# Side-chain swaps in a nanobody against a Family 53 starch-binding module

The surface covered by the nanobody consisted of strands and adjoining loops, where aromatic side chains lay beside a lysine and several asparagines. It belonged to a starch/carbohydrate-binding module (Family 53) from Eubacteriales. All structures and binding outcomes were computed, and none was measured at the bench. Residues were numbered sequentially along each chain, without an antibody scheme.

Target: MNGGKYAQYGVYCNPEVVEKGKVVNLTYEGILAQHGADRVFACIGYGPNTRWTDVSFIEMRKVGPQKFESQFAVTSKGNLNVAFKDSAGHWDNNNGQNYVFASK

Starting nanobody: EVQLLESGGGLVQPGGSLRLSCAASGRGFSLLLMAWFRQAPGKERELVSEIFVNGQILYADSVKGRFTISRDNSKNTLYLQMNSLKPEDTAVYYCNAVVIRGGRGLQYWGQGTLVTVSS

Folding the sequences together gives this model.
Amino acid sequence: MNGGKYAQYGVYCNPEVVEKGKVVNLTYEGILAQHGADRVFACIGYGPNTRWTDVSFIEMRKVGPQKFESQFAVTSKGNLNVAFKDSAGHWDNNNGQNYVFASK
Amino acid sequence: EVQLLESGGGLVQPGGSLRLSCAASGRGFSLLLMAWFRQAPGKERELVSEIFVNGQILYADSVKGRFTISRDNSKNTLYLQMNSLKPEDTAVYYCNAVVIRGGRGLQYWGQGTLVTVSS
């Protein structure tokens, strides 16, 4: 994916505006991947970034040496909030602010 | 503030068992996961096991089949059952919680509990 809200962090969501019942493609090539993570998980939740609902963890598919992808259906109304972790307990959560994608 | 208090460490012979507990307290947060880490003298802290809020569990390869992580939601307590202990398991074990609070992802750590596996 070219450009996007978090392109400088290697995080992409397509489409960038999410809608309940629609599928999104999430791509990660951020700092965990750059530092050699062999497994990356997306932690996703919905609604206000202060209180996530419907939290789930999705193991992302490694599609290149520093690139991970996942496709999933949006299950809830509200913004999509995302943070990433590797299998060694390291997090990429955008300095605590997470990666937030607006909702229709 | 989230506070984490570990207990259950001690001295045990090789092949023995211990059960670690971590009591979590505090309000105003949404929990994402809880985990056990360990740090042996002269080594980097390493992930032992974690349990996600949705019930998924991960184990480090070095402990698979010997350790079991669990959580009692009613008591807000994390457990680590450690069986078939080896001298290599000697370490300080730390409880970790990752939460959302005030729009930020935060990590909290306990003070640690020492496990020594020695004859």
């Amino acid at each position: 994916m070219n450009g996007g809200k978090y392109a400088q962090y290697g995080v992409y969501c397509n489409p960038e505006v999410v809608e309940k019942g629609k599928v999104v493609n999430l791509t990660y090539e951020g700092i965990l991947a750059q530092h050699g993570a062999d497994r990356v998980f997306a932690c996703i939740g919905y609604g206000p970034n202060t209180r996530w609902t419907d939290v789930s963890f999705i193991e992302m598919r490694k599609v290149g040496p520093q690139k991970f992808e996942s496709q999933f259906a949006v299950t809830s109304k509200g913004n999509l909030n995302v943070a990433f972790k590797d299998s060694a307990g390291h997090w990429d959560n955008n300095n605590g602010q997470n990666y937030v994608f607006a909702s229709k | 503030e989230v506070q984490l208090l570990e207990s259950g460490g001690g001295l045990v012979q090789p092949g023995g068992s211990l059960r670690l507990s971590c009591a979590a307290s505090g309000r105003g947060f949404s929990l994402l996961l809880m985990a056990w880490f360990r740090q042996a003298p002269g080594k980097e802290r390493e992930l032992v096991s974690e349990i996600f809020v949705n019930g998924q569990i991960l184990y480090a390869d070095s402990v698979k089949g010997r350790f079991t992580i669990s959580r009692d939601n009613s008591k807000n307590t994390l457990y680590l059952q450690m069986n078939s202990l080896k001298p290599e398991d000697t370490a300080v074990y730390y409880c970790n919680a990752v939460v959302i609070r005030g729009g930020r992802g935060l990590q909290y750590w306990g003070q640690g509990t020492l496990v020594t596996v020695s004859s």

## L32I and G103S

When L32I (CDR1) and G103S (CDR3) were introduced, predicted binding weakened. L32 had rested against target C43, W52 and V55, whereas isoleucine, which branches nearer the backbone, met C43 and W91. S103, like the glycine, only grazed the target.

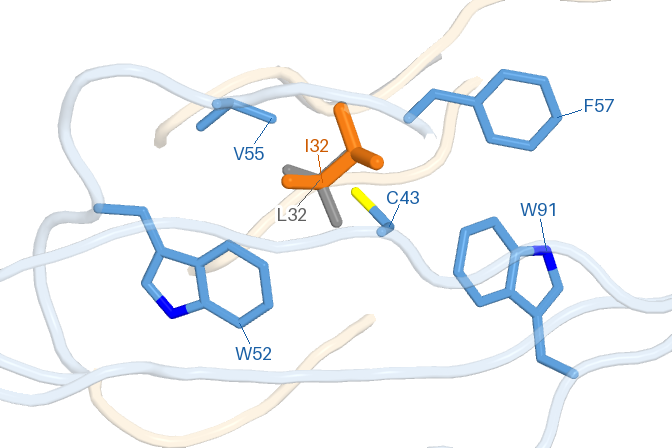
L32I beside target C43, W52, V55 and W91, with the old side chain gray, the new one orange and the target blue. Here and below, any dashes link polar atoms that lie close in one sampled model; a bond that most other predictions lack is treated as absent in the text.

## F52Y and G103W

Together, F52Y (CDR2) and G103W were a predicted step backward from the starting design. Y52 kept the phenylalanine's contact with target F57 but lost K85, and W103 found no steady partner. Binder G105 also lost its backbone hydrogen bond with target G96, suggesting that CDR3 had been displaced.

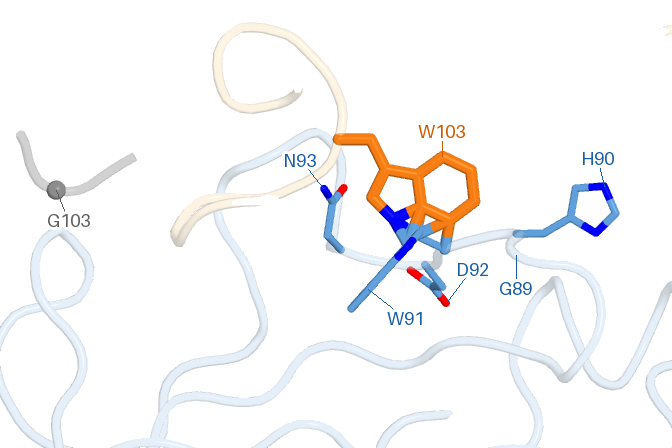
G103W near target G89 to N93, with the old binder overlaid on the new pose.

## L33R, E50Y and L58Q

L33R (CDR1) with E50Y and L58Q (CDR2) produced a large loss in modelled binding. No reliable pose emerged. The original residues had supplied packing on target K85 and W91, a salt bridge to K85, and packing on F41, respectively. Removing an acid while adding arginine near that lysine was plausibly unfavorable.

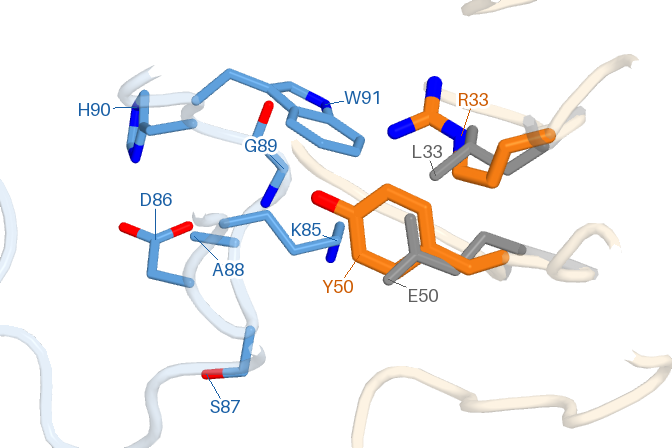
L33R and E50Y near target K85 and W91, overlaid on the earlier design's pose.

## E50Q, N54V and R104L

The mutant carrying E50Q, N54V (CDR2) and R104L (CDR3) showed far poorer predicted binding. It could not be placed confidently. N54 had merely brushed the target, while R104 had hydrogen-bonded to the backbone of target N95. Neutral glutamine could not preserve the salt bridge, a possible cause shared with the previous mutant.

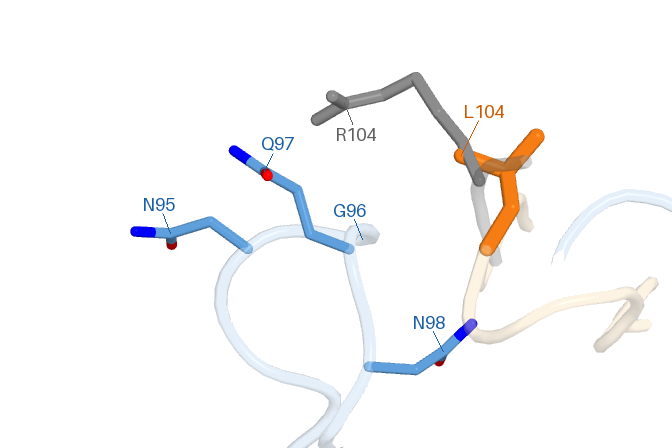
R104L near target N95 to N98, overlaid on the earlier design's pose.

## F29Y and G105L

With F29Y (CDR1) and G105L (CDR3), the binder was predicted to grip better, and both swaps were retained. Position 29 made no steady contact before or after. L105 kept the backbone bond with target G96, packed against W91 and N93, and added a backbone bond to N93. Binder G103 gained one to target N49. Leucine probably covered surface that glycine had left bare, although the swaps were not separated.

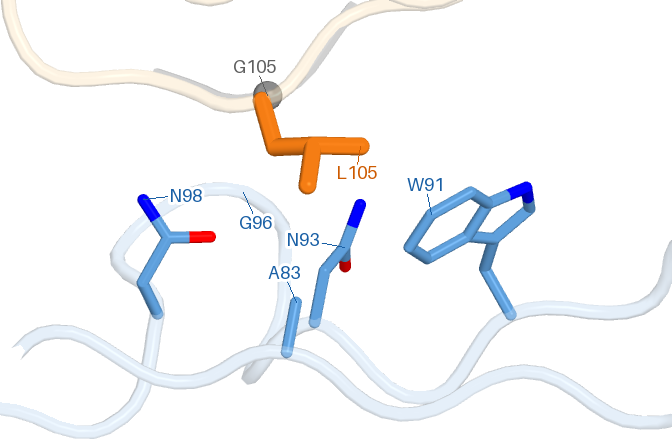
G105L among target A83, W91, N93 and G96.

## L32Y

With L32Y included, the binder was expected to underperform the best design so far. Tyrosine kept the leucine's partners, reached target W91 and hydrogen-bonded to the backbone of I44 and S56. Binder V53, however, lost target V55, so the larger ring may have crowded its neighbor.

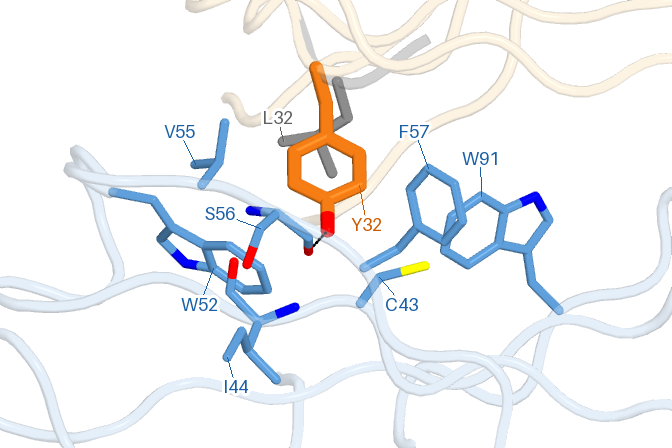
L32Y amid target C43, I44, W52, V55, S56 and W91.

## S30I, L58N and V98A

When S30I (CDR1), L58N and V98A (CDR3) were introduced, predicted binding improved greatly, and all were carried forward. I30 lightly touched target W52 and V55, where serine had made no steady contact, and A98 still met W91. N58 gave up the leucine's packing on target F41, which binder F52 now reached. Smaller or less hydrophobic neighbors may have let the interface settle, but no swap could be credited alone.

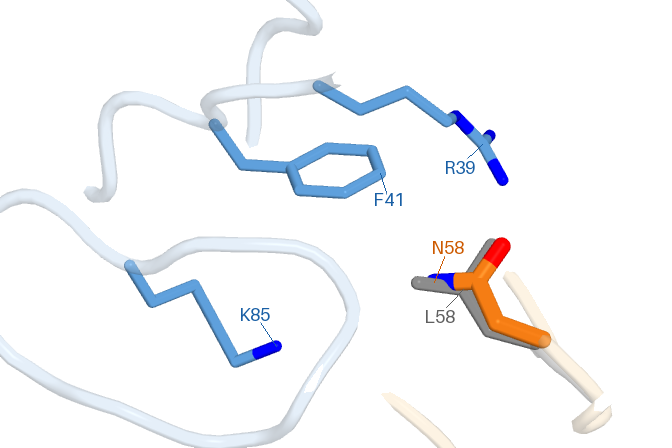
L58N near target R39, F41 and K85.

## I30L and L32I

The pair I30L and L32I was a large step backward in computed binding. L30 packed on target W52, but I32 only skimmed the leucine's former partners, and binder F52 lost target F41. As with the earlier L32I mutant, side-chain shape appeared to matter beyond hydrophobicity.

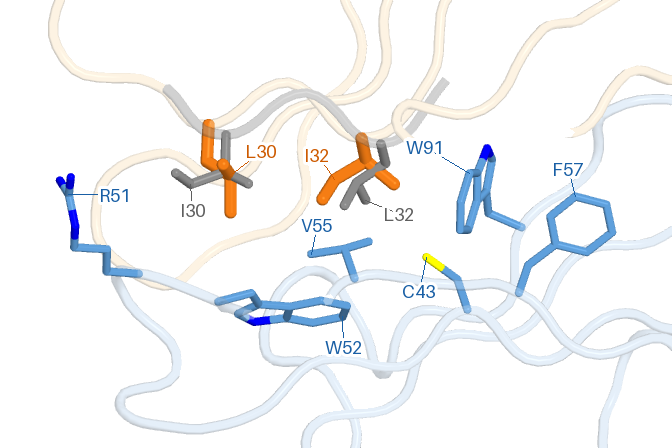
I30L and L32I near target C43, W52 and V55.

## F52Y and R104Y

F52Y with R104Y produced no net change in predicted binding and was not adopted. Y52 lost target F41 but hydrogen-bonded to K85, while Y104 traded the bond to N95 for packing on Q97. These exchanges may have balanced, and they cast suspicion on G103W in the earlier F52Y mutant.

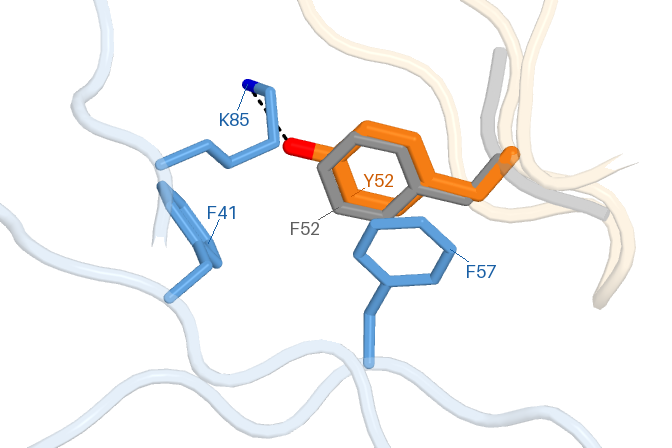
F52Y beside target F41, F57 and K85.

## I30W, F52M and V53A

The mutant combining I30W with F52M and V53A (CDR2) showed much poorer modelled binding. W30 lay against target R51, M52 retained only F57, and A53 no longer reached V55. Thinner hydrophobic cover from CDR2 was a plausible cause.

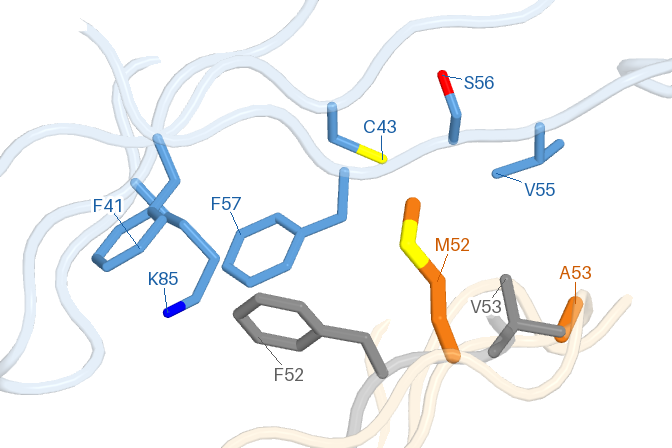
F52M and V53A near target F41, V55, F57 and K85.

## N54D

With N54D alone, the binder gripped better in the prediction, and the swap was kept. Asparagine had only brushed target V55 to F57. Aspartate packed on S56 and hydrogen-bonded to the F57 backbone, as binder Q56 now also did. A carboxylate is a good acceptor for a backbone NH, which may explain the gain.

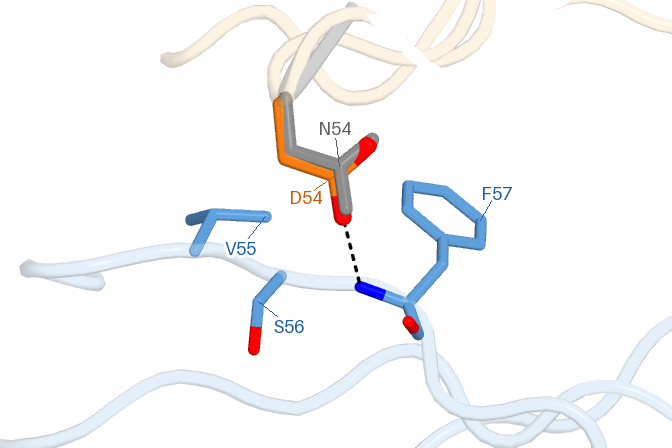
N54D alongside target V55, S56 and F57.

## R104L and L105F

With R104L and L105F included, the binder was expected to track the best design so far closely, and neither was kept. L104 lost the bond to target N95, while F105 extended its packing to A83 and G96. Binder G103 and Q107 lost target N49 and W91, respectively, perhaps offsetting the ring's wider reach.

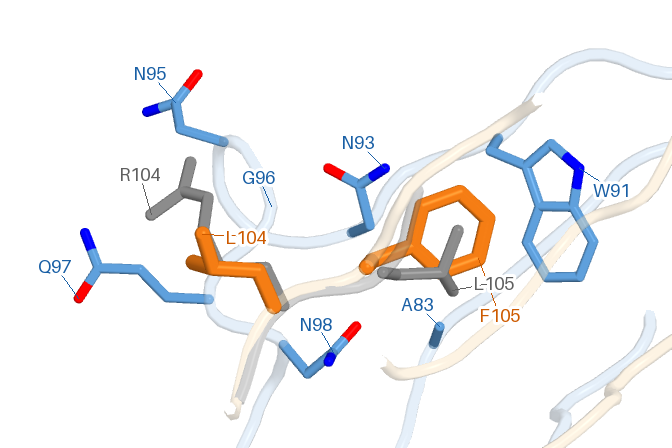
R104L and L105F near target A83, W91, N93, N95 and G96.

## F52L

When F52L was introduced, predicted binding was essentially unchanged, and phenylalanine stayed. Leucine held target F57 but not F41 or K85, suggesting that those contacts, and the ring itself, were dispensable here.

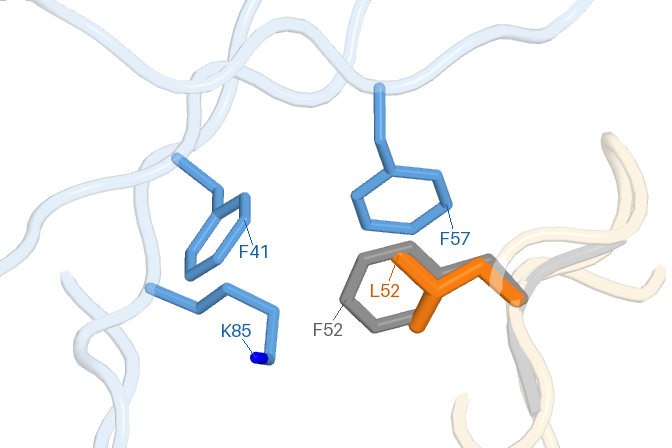
F52L beside target F41, F57 and K85.

## L32R, N58Q and G103K

Together, L32R, N58Q and G103K were a major setback for computed binding. No dependable pose was obtained. Arginine introduced charge where leucine had met a hydrophobic patch, a likely liability, although lysine near target N49 or the longer amide near R39 could also have contributed.

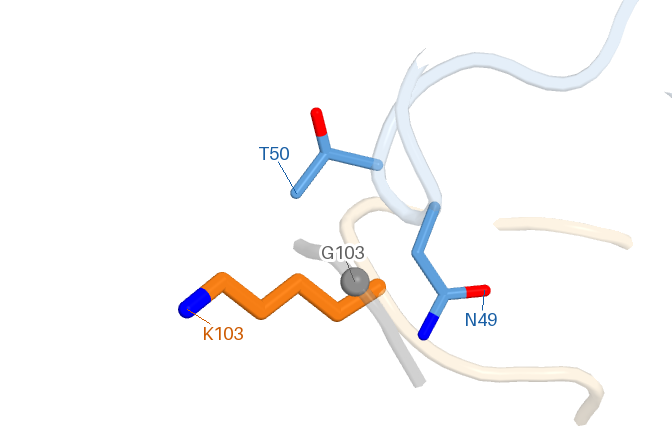
G103K near target N49 and T50.

## L32G and V53D

L32G with V53D produced a steep loss in predicted binding. Both positions lost their hydrophobic packing, and binder D54 lost target S56 and F57. New hydrogen bonds to target R39 and N98 apparently could not compensate for uncovering the patch around V55.

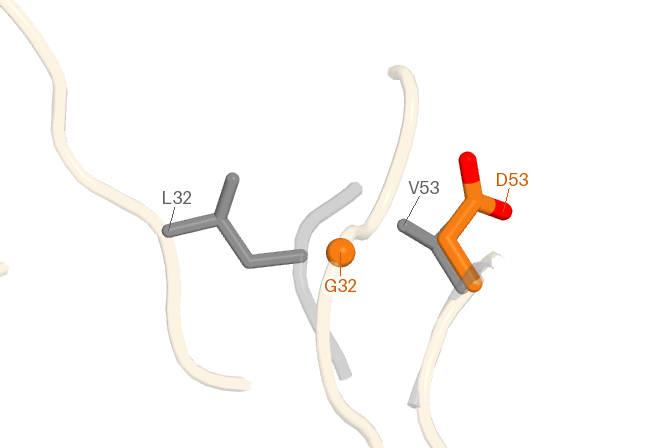
L32G and V53D, with the old binder overlaid on the new pose and no target residue close enough to draw.

## L33W, D54Y and G103I

The L33W, D54Y and G103I mutant showed far poorer computed binding. Its placement was unreliable. Every swap added bulk: over target F57, K85 and W91, at the F57 backbone, and beside N49, respectively. Crowding was plausible but could not be assigned to one position.

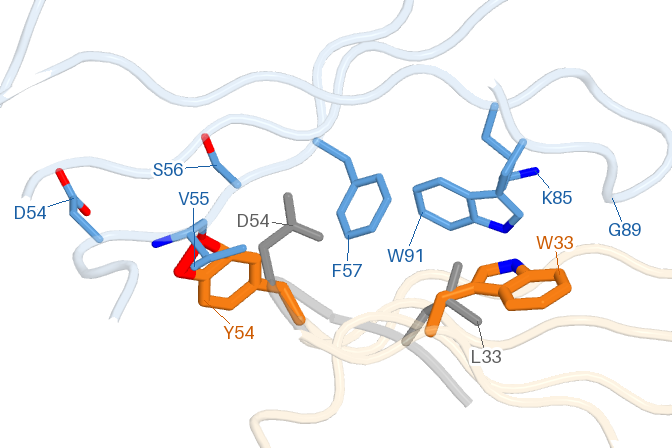
L33W and D54Y near target S56, F57, K85 and W91.

## D54I and L105F

With D54I and L105F, the binder was predicted to grip worse. F105 again reached target A83, but isoleucine could not replace the aspartate's hydrogen bond, and binder Q56 also lost the F57 backbone. Because L105F had appeared in a neutral mutant, D54I was the likelier cause.

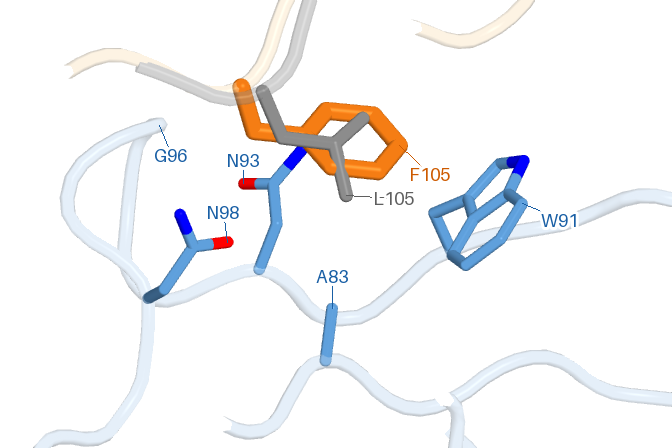
L105F among target A83, W91, N93 and G96.

## The resulting design and the target's preferences

The best design carried F29Y, S30I, N54D, L58N, V98A and G105L. It had a confidently modelled interface and was predicted to bind far better than the start.

Final nanobody: EVQLLESGGGLVQPGGSLRLSCAASGRGYILLLMAWFRQAPGKERELVSEIFVDGQINYADSVKGRFTISRDNSKNTLYLQMNSLKPEDTAVYYCNAAVIRGGRLLQYWGQGTLVTVSS

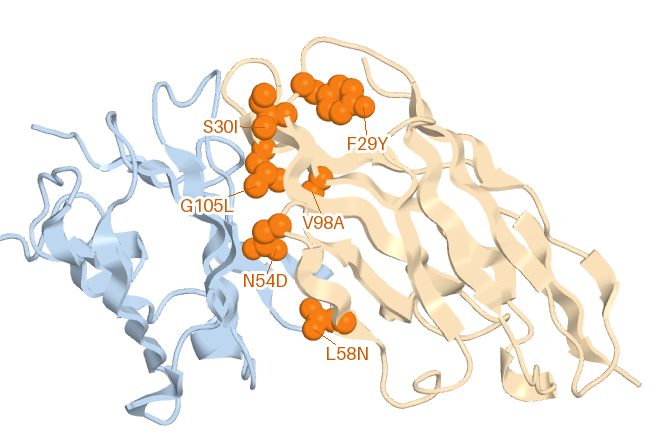
The final complex, with the target pale blue, the binder pale orange and side chains differing from the start as orange spheres.

The predictions favored hydrophobic cover of moderate size: binder L32 and V53 on the patch formed by target C43, W52 and V55, and L33, A98 and L105 around target W91. At binder position 52, phenylalanine or leucine served against target F57. The favored polar partners were binder E50 for target K85, D54 for the F57 backbone, and the CDR3 backbone for N49 and G96. Position 104 appeared tolerant.

The predictions argued against replacing binder L32, shrinking or charging V53, removing the acid at 50 or 54, enlarging L33, or giving G103 a side chain. Among these warnings, only L32Y was tested alone, and it showed that additional contacts need not improve predicted binding.